# Nanobody substitutions against a Rhodobacterales HPt domain-containing protein

Target, an HPt domain-containing protein from Rhodobacterales: MSLSASKQLPAGLPEVLRAAHDVFINLTTDRILQIEALTVAINKGEDPEPAAREIAQIAHKIAGVAGTLGYPDIGDLARSVEQSLKADILAGAPLQNWSSINPAIEDLLDAMEEVI

Starting nanobody, numbered sequentially along the chain: QVQLVESGGGLVQAGDSLRLSCAASGRGVRLAAIGWFRQALGKEREFVAVIIFIDDTTYYTDSVKGRFTISRDNAKNTVYLQMNSLKPEDTAVYYCARLLTNDPSYVYNPDDYHYWGQGTQVTVSS

All structures and effects here are computed, not measured: each outcome comes from comparing predicted interfaces.

## The CDR loops and the target helices

The starting nanobody is the first reference. Its G28 backbone hydrogen-bonds to target E113, its L31 rests on target I32 and I116, and its L100 lies against target L33, E36 and A37. Its I54 has no steady contact. Is G28N + L31A + I54Y + L100Y a predicted gain in affinity?

Result: No, predicted affinity falls sharply, and the model cannot place the nanobody with confidence. Shrinking one leucine and enlarging the other may spoil the nonpolar fit, but no substitution can be blamed individually.

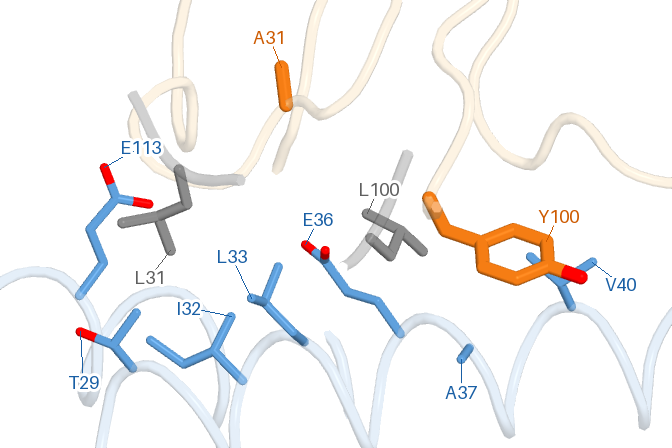
L100Y and L31A near target I32, L33, E36 and A37, with old side chains gray, new ones orange and target residues blue. These views use one predicted model apiece and draw its polar contacts as dashes; some don't hold up in repeat predictions, and the text doesn't count them.

The next variant also alters binder G28, L31 and I54, along with Y115, which hydrogen-bonds to target E36 and packs against E36 and V40. Keep, cut or indifferent: G28R + L31Y + I54W + Y115W?

Result: Cut; modelled binding is far worse, again with no reliable pose. Every replacement is larger, so crowding is a plausible cause.

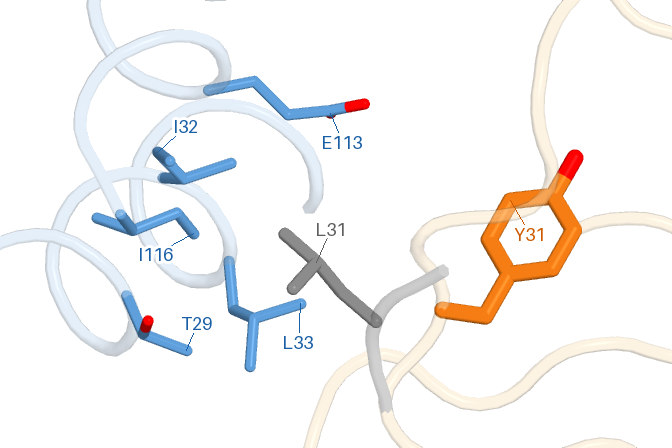
L31Y, laid onto the earlier pose, near target I32, L33 and I116.

Binder I54, in CDR2, has no lasting partner on the target. Briefly: I54K and predicted binding?

Result: Improves it, and this variant becomes the reference. K54 makes no steady contact either, although binder R27 gains packing on target D110. The contacts do not readily explain the gain; a positive charge may simply suit this acidic face.

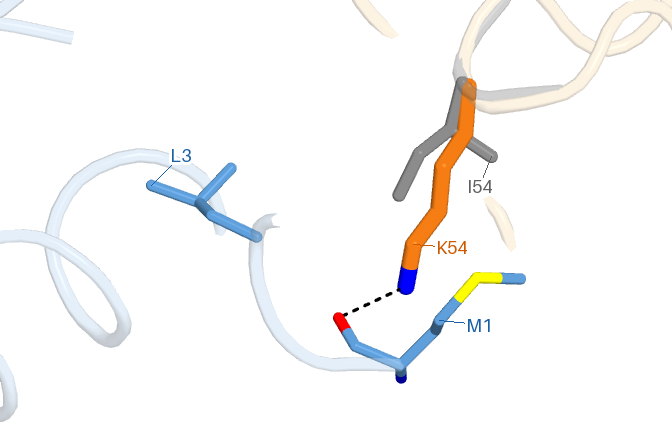
I54K with target M1 and L3.

In CDR3, binder L100 sits on target L33, E36 and A37. Is L100F expected to raise affinity?

Result: No, it reduces predicted affinity. F100 only grazes target L33, though binder L31 picks up packing there. The rigid ring probably cannot settle against the helix as leucine does.

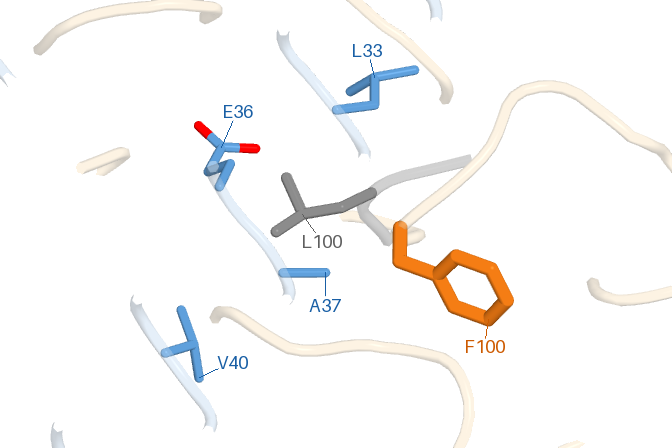
L100F beside target L33, E36, A37 and V40.

## CDR1 and its neighboring loops

Binder G28 reaches target E113 through its backbone, D55 and D56 have no steady contacts, and Y115 touches target E36 and V40. What is the call on G28H + D55G + D56G + Y115F: keep, cut or indifferent?

Result: Keep; predicted binding improves, and all four substitutions enter the reference. H28 packs against target I32, L109 and D110 and hydrogen-bonds to E106 and E113. F115 retains V40 but gives up E36, and the glycines make no steady contact. Binder R27 shifts toward target E106, while binder R30 and L31 gain packing on E113. Histidine may fill space that glycine leaves empty, and removing aspartates may ease repulsion from the acidic target, but these effects cannot be separated.

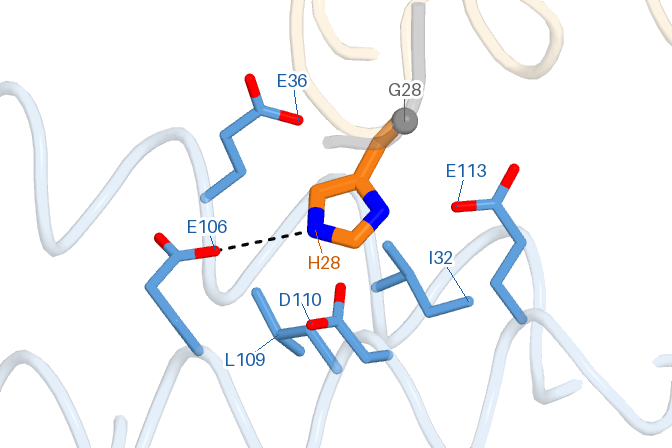
G28H among target I32, E106, L109, D110 and E113.

Binder N102, in CDR3, only brushes target T29, D30 and L33. In short, what does N102G do to modelled binding?

Result: Impairs it severely. G102 keeps a faint touch on target L33. Binder H28 trades target I32 for E36, binder F53 loses target T29, and binder H114 loses target A37. Such light contacts hardly explain so large a drop, so asparagine may help hold CDR3 in shape.

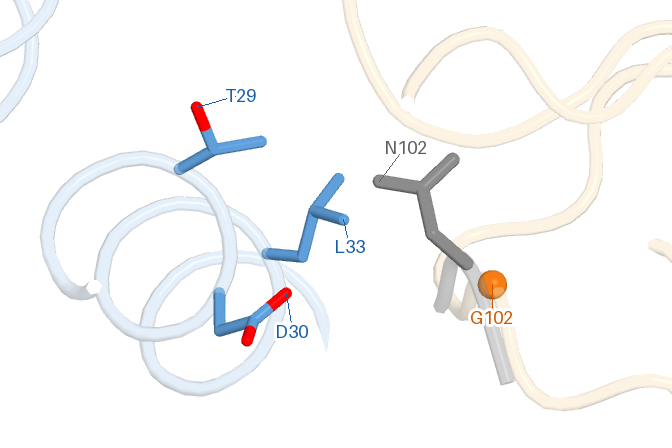
N102G near target T29, D30 and L33.

Binder H28 engages target I32, E106, L109, D110 and E113, while binder V29 has no steady partner. Binder A32 grazes target L33, and binder H114 rests on target A37. Does H28S + V29I + A32G + H114D raise computed affinity?

Result: No, computed affinity drops steeply. S28 just skims target D110 and E113, I29 skims E113, G32 still grazes L33, and D114 packs on V40. Binder R27 also changes partners. Losing the histidine's contacts at 28 and adding an acid near target E36 are plausible causes, though neither is isolated.

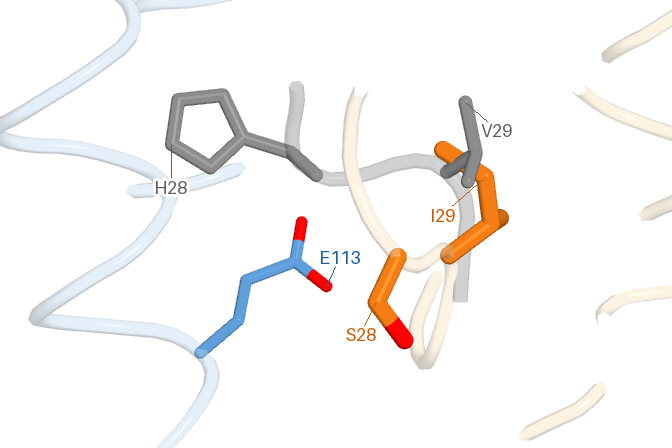
H28S and V29I near target E113, with the old binder laid onto the new pose.

## CDR2 and CDR3 along target T29 to V40

In the current reference, binder L100 packs against target E36 and A37. Keep, cut or indifferent: L100W?

Result: Cut; predicted binding worsens. W100 makes only glancing contact with target D30, L33 and Q34. Some contacts form elsewhere, but binder K54 loses a salt bridge it has to target D30 in the reference, and binder H114 leaves target A37. Like phenylalanine, tryptophan seems too bulky for leucine's place.

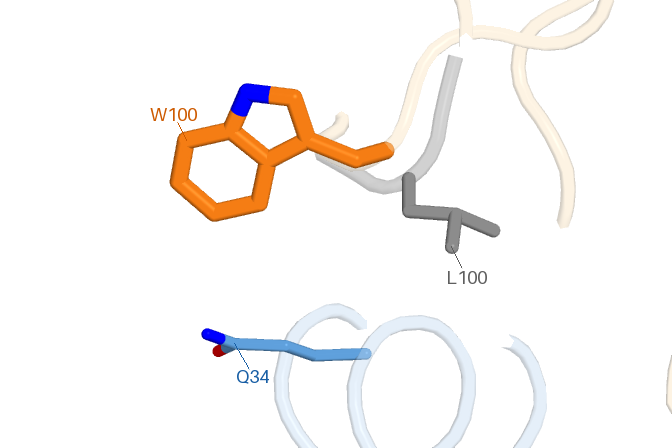
L100W near target Q34, with the old binder laid onto the new pose.

Binder F53, in CDR2, leans on target T29. Briefly: F53M and predicted binding?

Result: Essentially no effect, so the reference stands. M53 has no steady contact, and binder K54 loses a hydrogen bond to the backbone of target N26. Neither that bond nor the packing on T29 appears to contribute much.

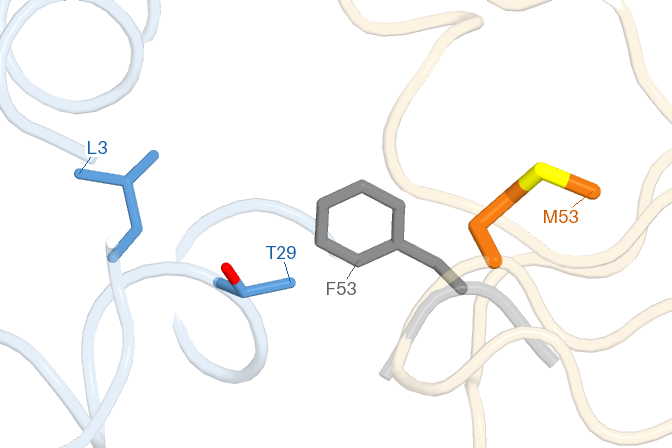
F53M with target L3 and T29.

Binder L100 offers target E36 and A37 a purely nonpolar side chain. Is L100N a predicted gain-of-affinity substitution?

Result: No, modelled affinity falls. N100 packs on target L33 and hydrogen-bonds to its backbone and to E36, but no longer packs on A37. Binder K54 loses target N26 and D30, and binder H114 loses target A37. The new hydrogen bonds probably do not repay the cost of taking an amide out of water and giving up nonpolar packing.

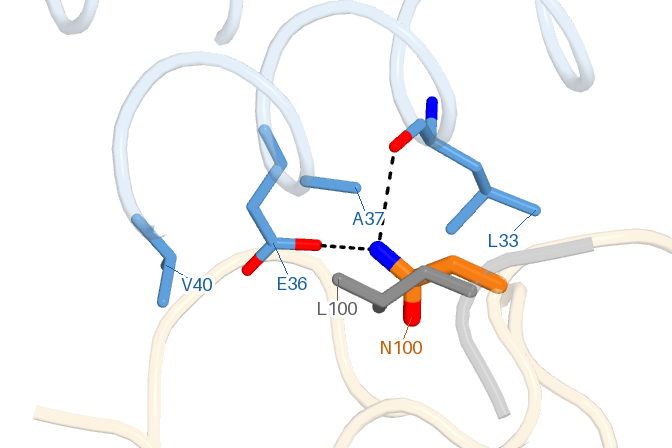
L100N beside target L33, E36, A37 and V40.

The ring of binder F53 rests against target T29. What is the call on F53Y: keep, cut or indifferent?

Result: Indifferent; predicted binding is about flat, and F53 stays. Y53 packs on the same threonine, and its hydroxyl finds no steady partner on the target, which may be why little changes.

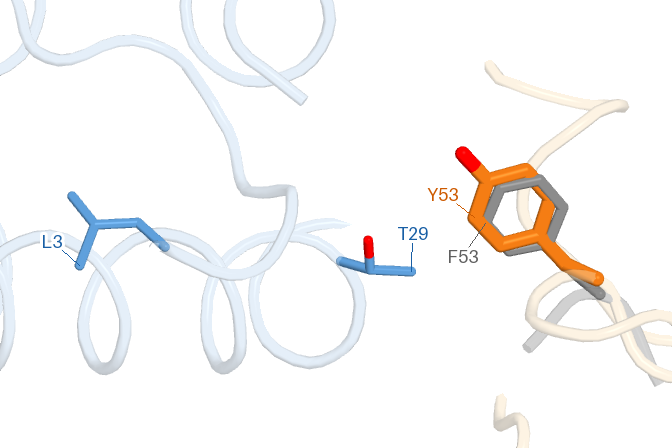
F53Y with target L3 and T29.

Binder L31 touches target I32, E113 and I116. In CDR3, L100 touches target E36 and A37, H114 touches target A37, and F115 touches target V40. What does L31S + L100D + H114F + F115Y do to expected binding?

Result: Impairs it greatly, leaving no dependable pose. Both leucines become polar, and D100 would bring a negative charge close to target E36. Either change could be costly, but the variant does not separate them from the others.

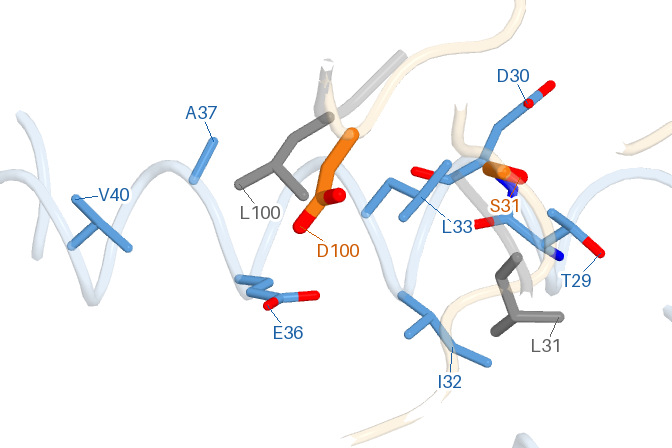
L31S and L100D, laid onto the earlier pose, near target I32, L33, E36 and A37.

Binder L100 meets target E36 and A37 with a branched side chain. Is L100M predicted to increase affinity?

Result: No, it lowers predicted affinity. M100 keeps both partners, while binder H28 gains target E36 and binder K54 loses its bond to target N26. These changes do not clearly explain the loss. Leucine's compact shape may fit better than a longer, more flexible chain.

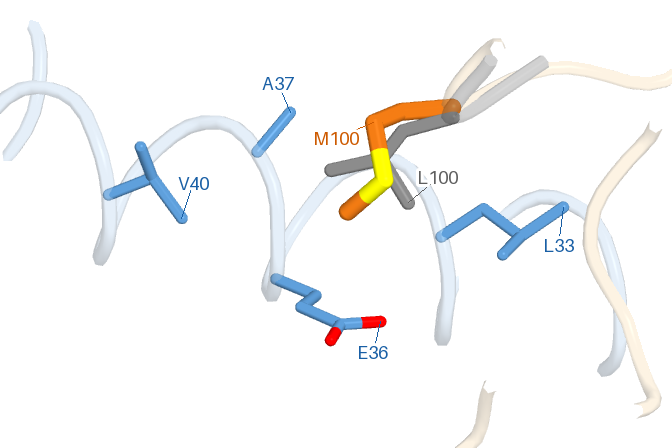
L100M beside target L33, E36, A37 and V40.

Binder F53 has target T29 as its packing partner. Keep, cut or indifferent: F53W?

Result: Cut; modelled binding weakens. W53 holds no steady contact, binder K54 loses its bond to target N26, and binder H28 gains packing on target E113. Methionine loses the same contacts without penalty, so tryptophan's bulk is the likelier cause.

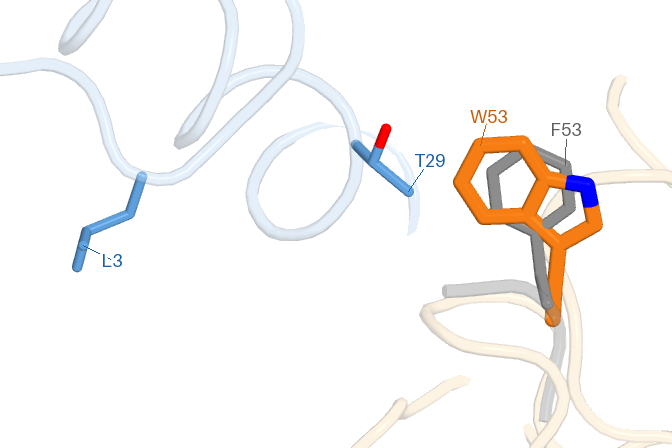
F53W with target L3 and T29.

## The loops around target L33

Binder A32, in CDR1, makes only slight contact with target L33. Briefly: A32G and predicted binding?

Result: Improves it, and this variant becomes the reference. G32 still just grazes target L33, but binder L100 now packs there and binder N102 hydrogen-bonds to target D30. Binder H28 trades target I32 for E36, while the contacts of binder F53 with target T29 and binder K54 with target D30 disappear. Removing the methyl group may let the loops settle closer to the helix. The earlier loss with H28S + V29I + A32G + H114D therefore probably reflects the other substitutions or their combination.

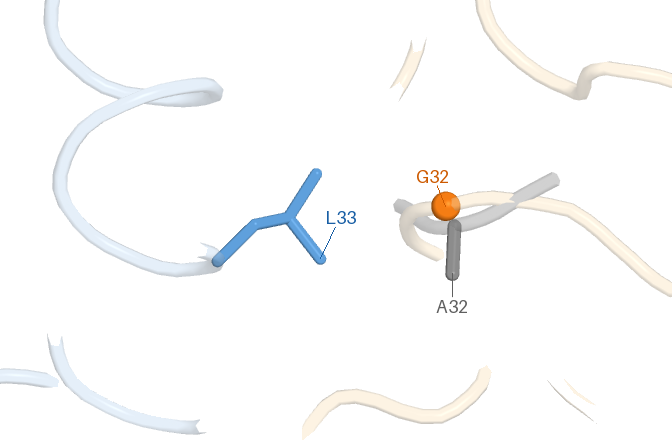
A32G next to target L33.

Binder H28 now packs on target E36, L109 and D110 and hydrogen-bonds to E113. In CDR3, L100 covers target L33, E36 and A37, T101 brushes target L33, and F115 rests on target V40. Is H28L + L100D + T101S + F115G a computed gain in affinity?

Result: No, computed affinity is far lower, and the pose is uncertain. Leucine cannot form histidine's side-chain hydrogen bond, aspartate may repel target E36, and glycine has no ring to cover V40. Any of these could contribute.

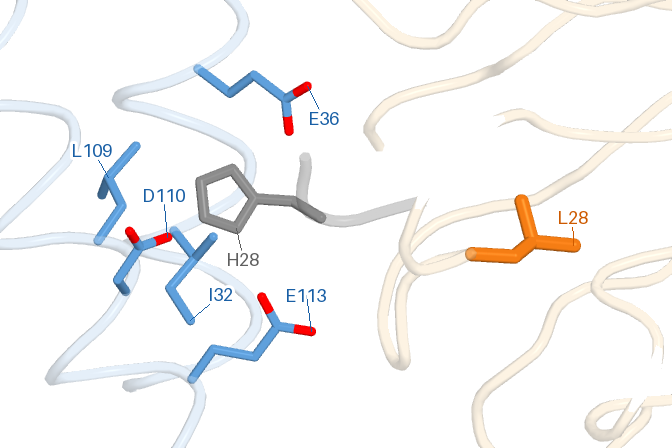
H28L, laid onto the earlier pose, near target E36, L109, D110 and E113.

Binder L31 packs against target I32, L33, E113 and I116, and binder K54 grazes target N26. Binder R98 forms a salt bridge with target E36, and binder L100 lies on target L33, E36 and A37. Keep, cut or indifferent: L31Y + K54R + R98Q + L100F?

Result: Cut; predicted binding is far worse, with no trustworthy placement. L100F is already unfavorable alone in an earlier reference. A ring at 31 and the loss of arginine's charge at 98 may add to the damage.

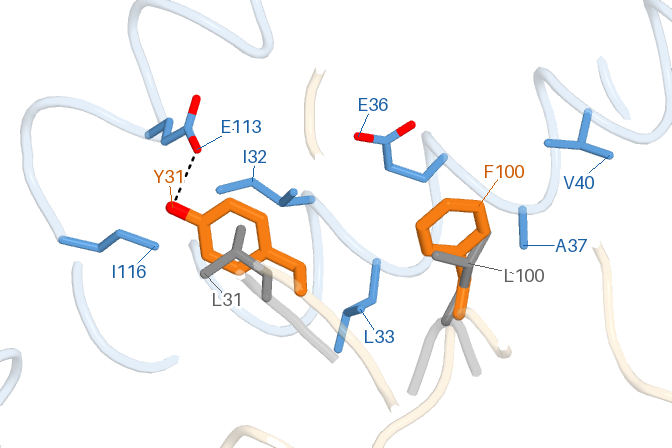
L31Y and L100F near target I32, L33, E36, A37 and I116.

## The whole interface

The best design carries G28H + A32G + I54K + D55G + D56G + Y115F. It is predicted to bind far better than the starting nanobody, with a confidently modelled interface.

Its sequence: QVQLVESGGGLVQAGDSLRLSCAASGRHVRLGAIGWFRQALGKEREFVAVIIFKGGTTYYTDSVKGRFTISRDNAKNTVYLQMNSLKPEDTAVYYCARLLTNDPSYVYNPDDYHFWGQGTQVTVSS

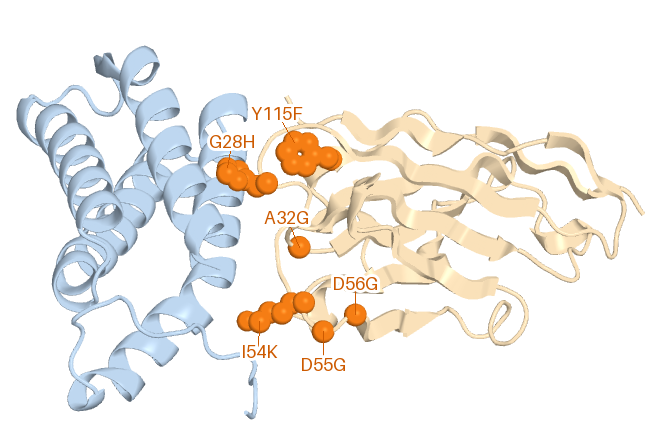
The final complex, with the target pale blue, the binder pale orange and side chains that differ from the start as orange spheres.

The predictions favor a binder that covers the target's nonpolar I32, L33, A37, V40, L109 and I116 while offering positive or hydrogen-bonding groups to the nearby acids. Binder R27 pairs with target E106 and D110, R30 with target E113, and R98 with target E36. Binder H28 combines packing with a hydrogen bond to target E113, although its benefit is seen only alongside other substitutions.

At binder position 100, leucine is favored over phenylalanine, tryptophan, methionine and asparagine. Leucine at 31 also looks worth keeping, though it is only ever replaced in combinations. Binder H114 and F115 cover target A37 and V40. Away from the main packing, the models prefer glycine at 32, lysine at 54 and asparagine at 102, while 53 accepts phenylalanine, tyrosine or methionine.

The predictions argue against large rings at binder position 100, tryptophan at 53 and glycine at 102. More tentatively, they discourage replacing L31 or placing acidic side chains near target E36.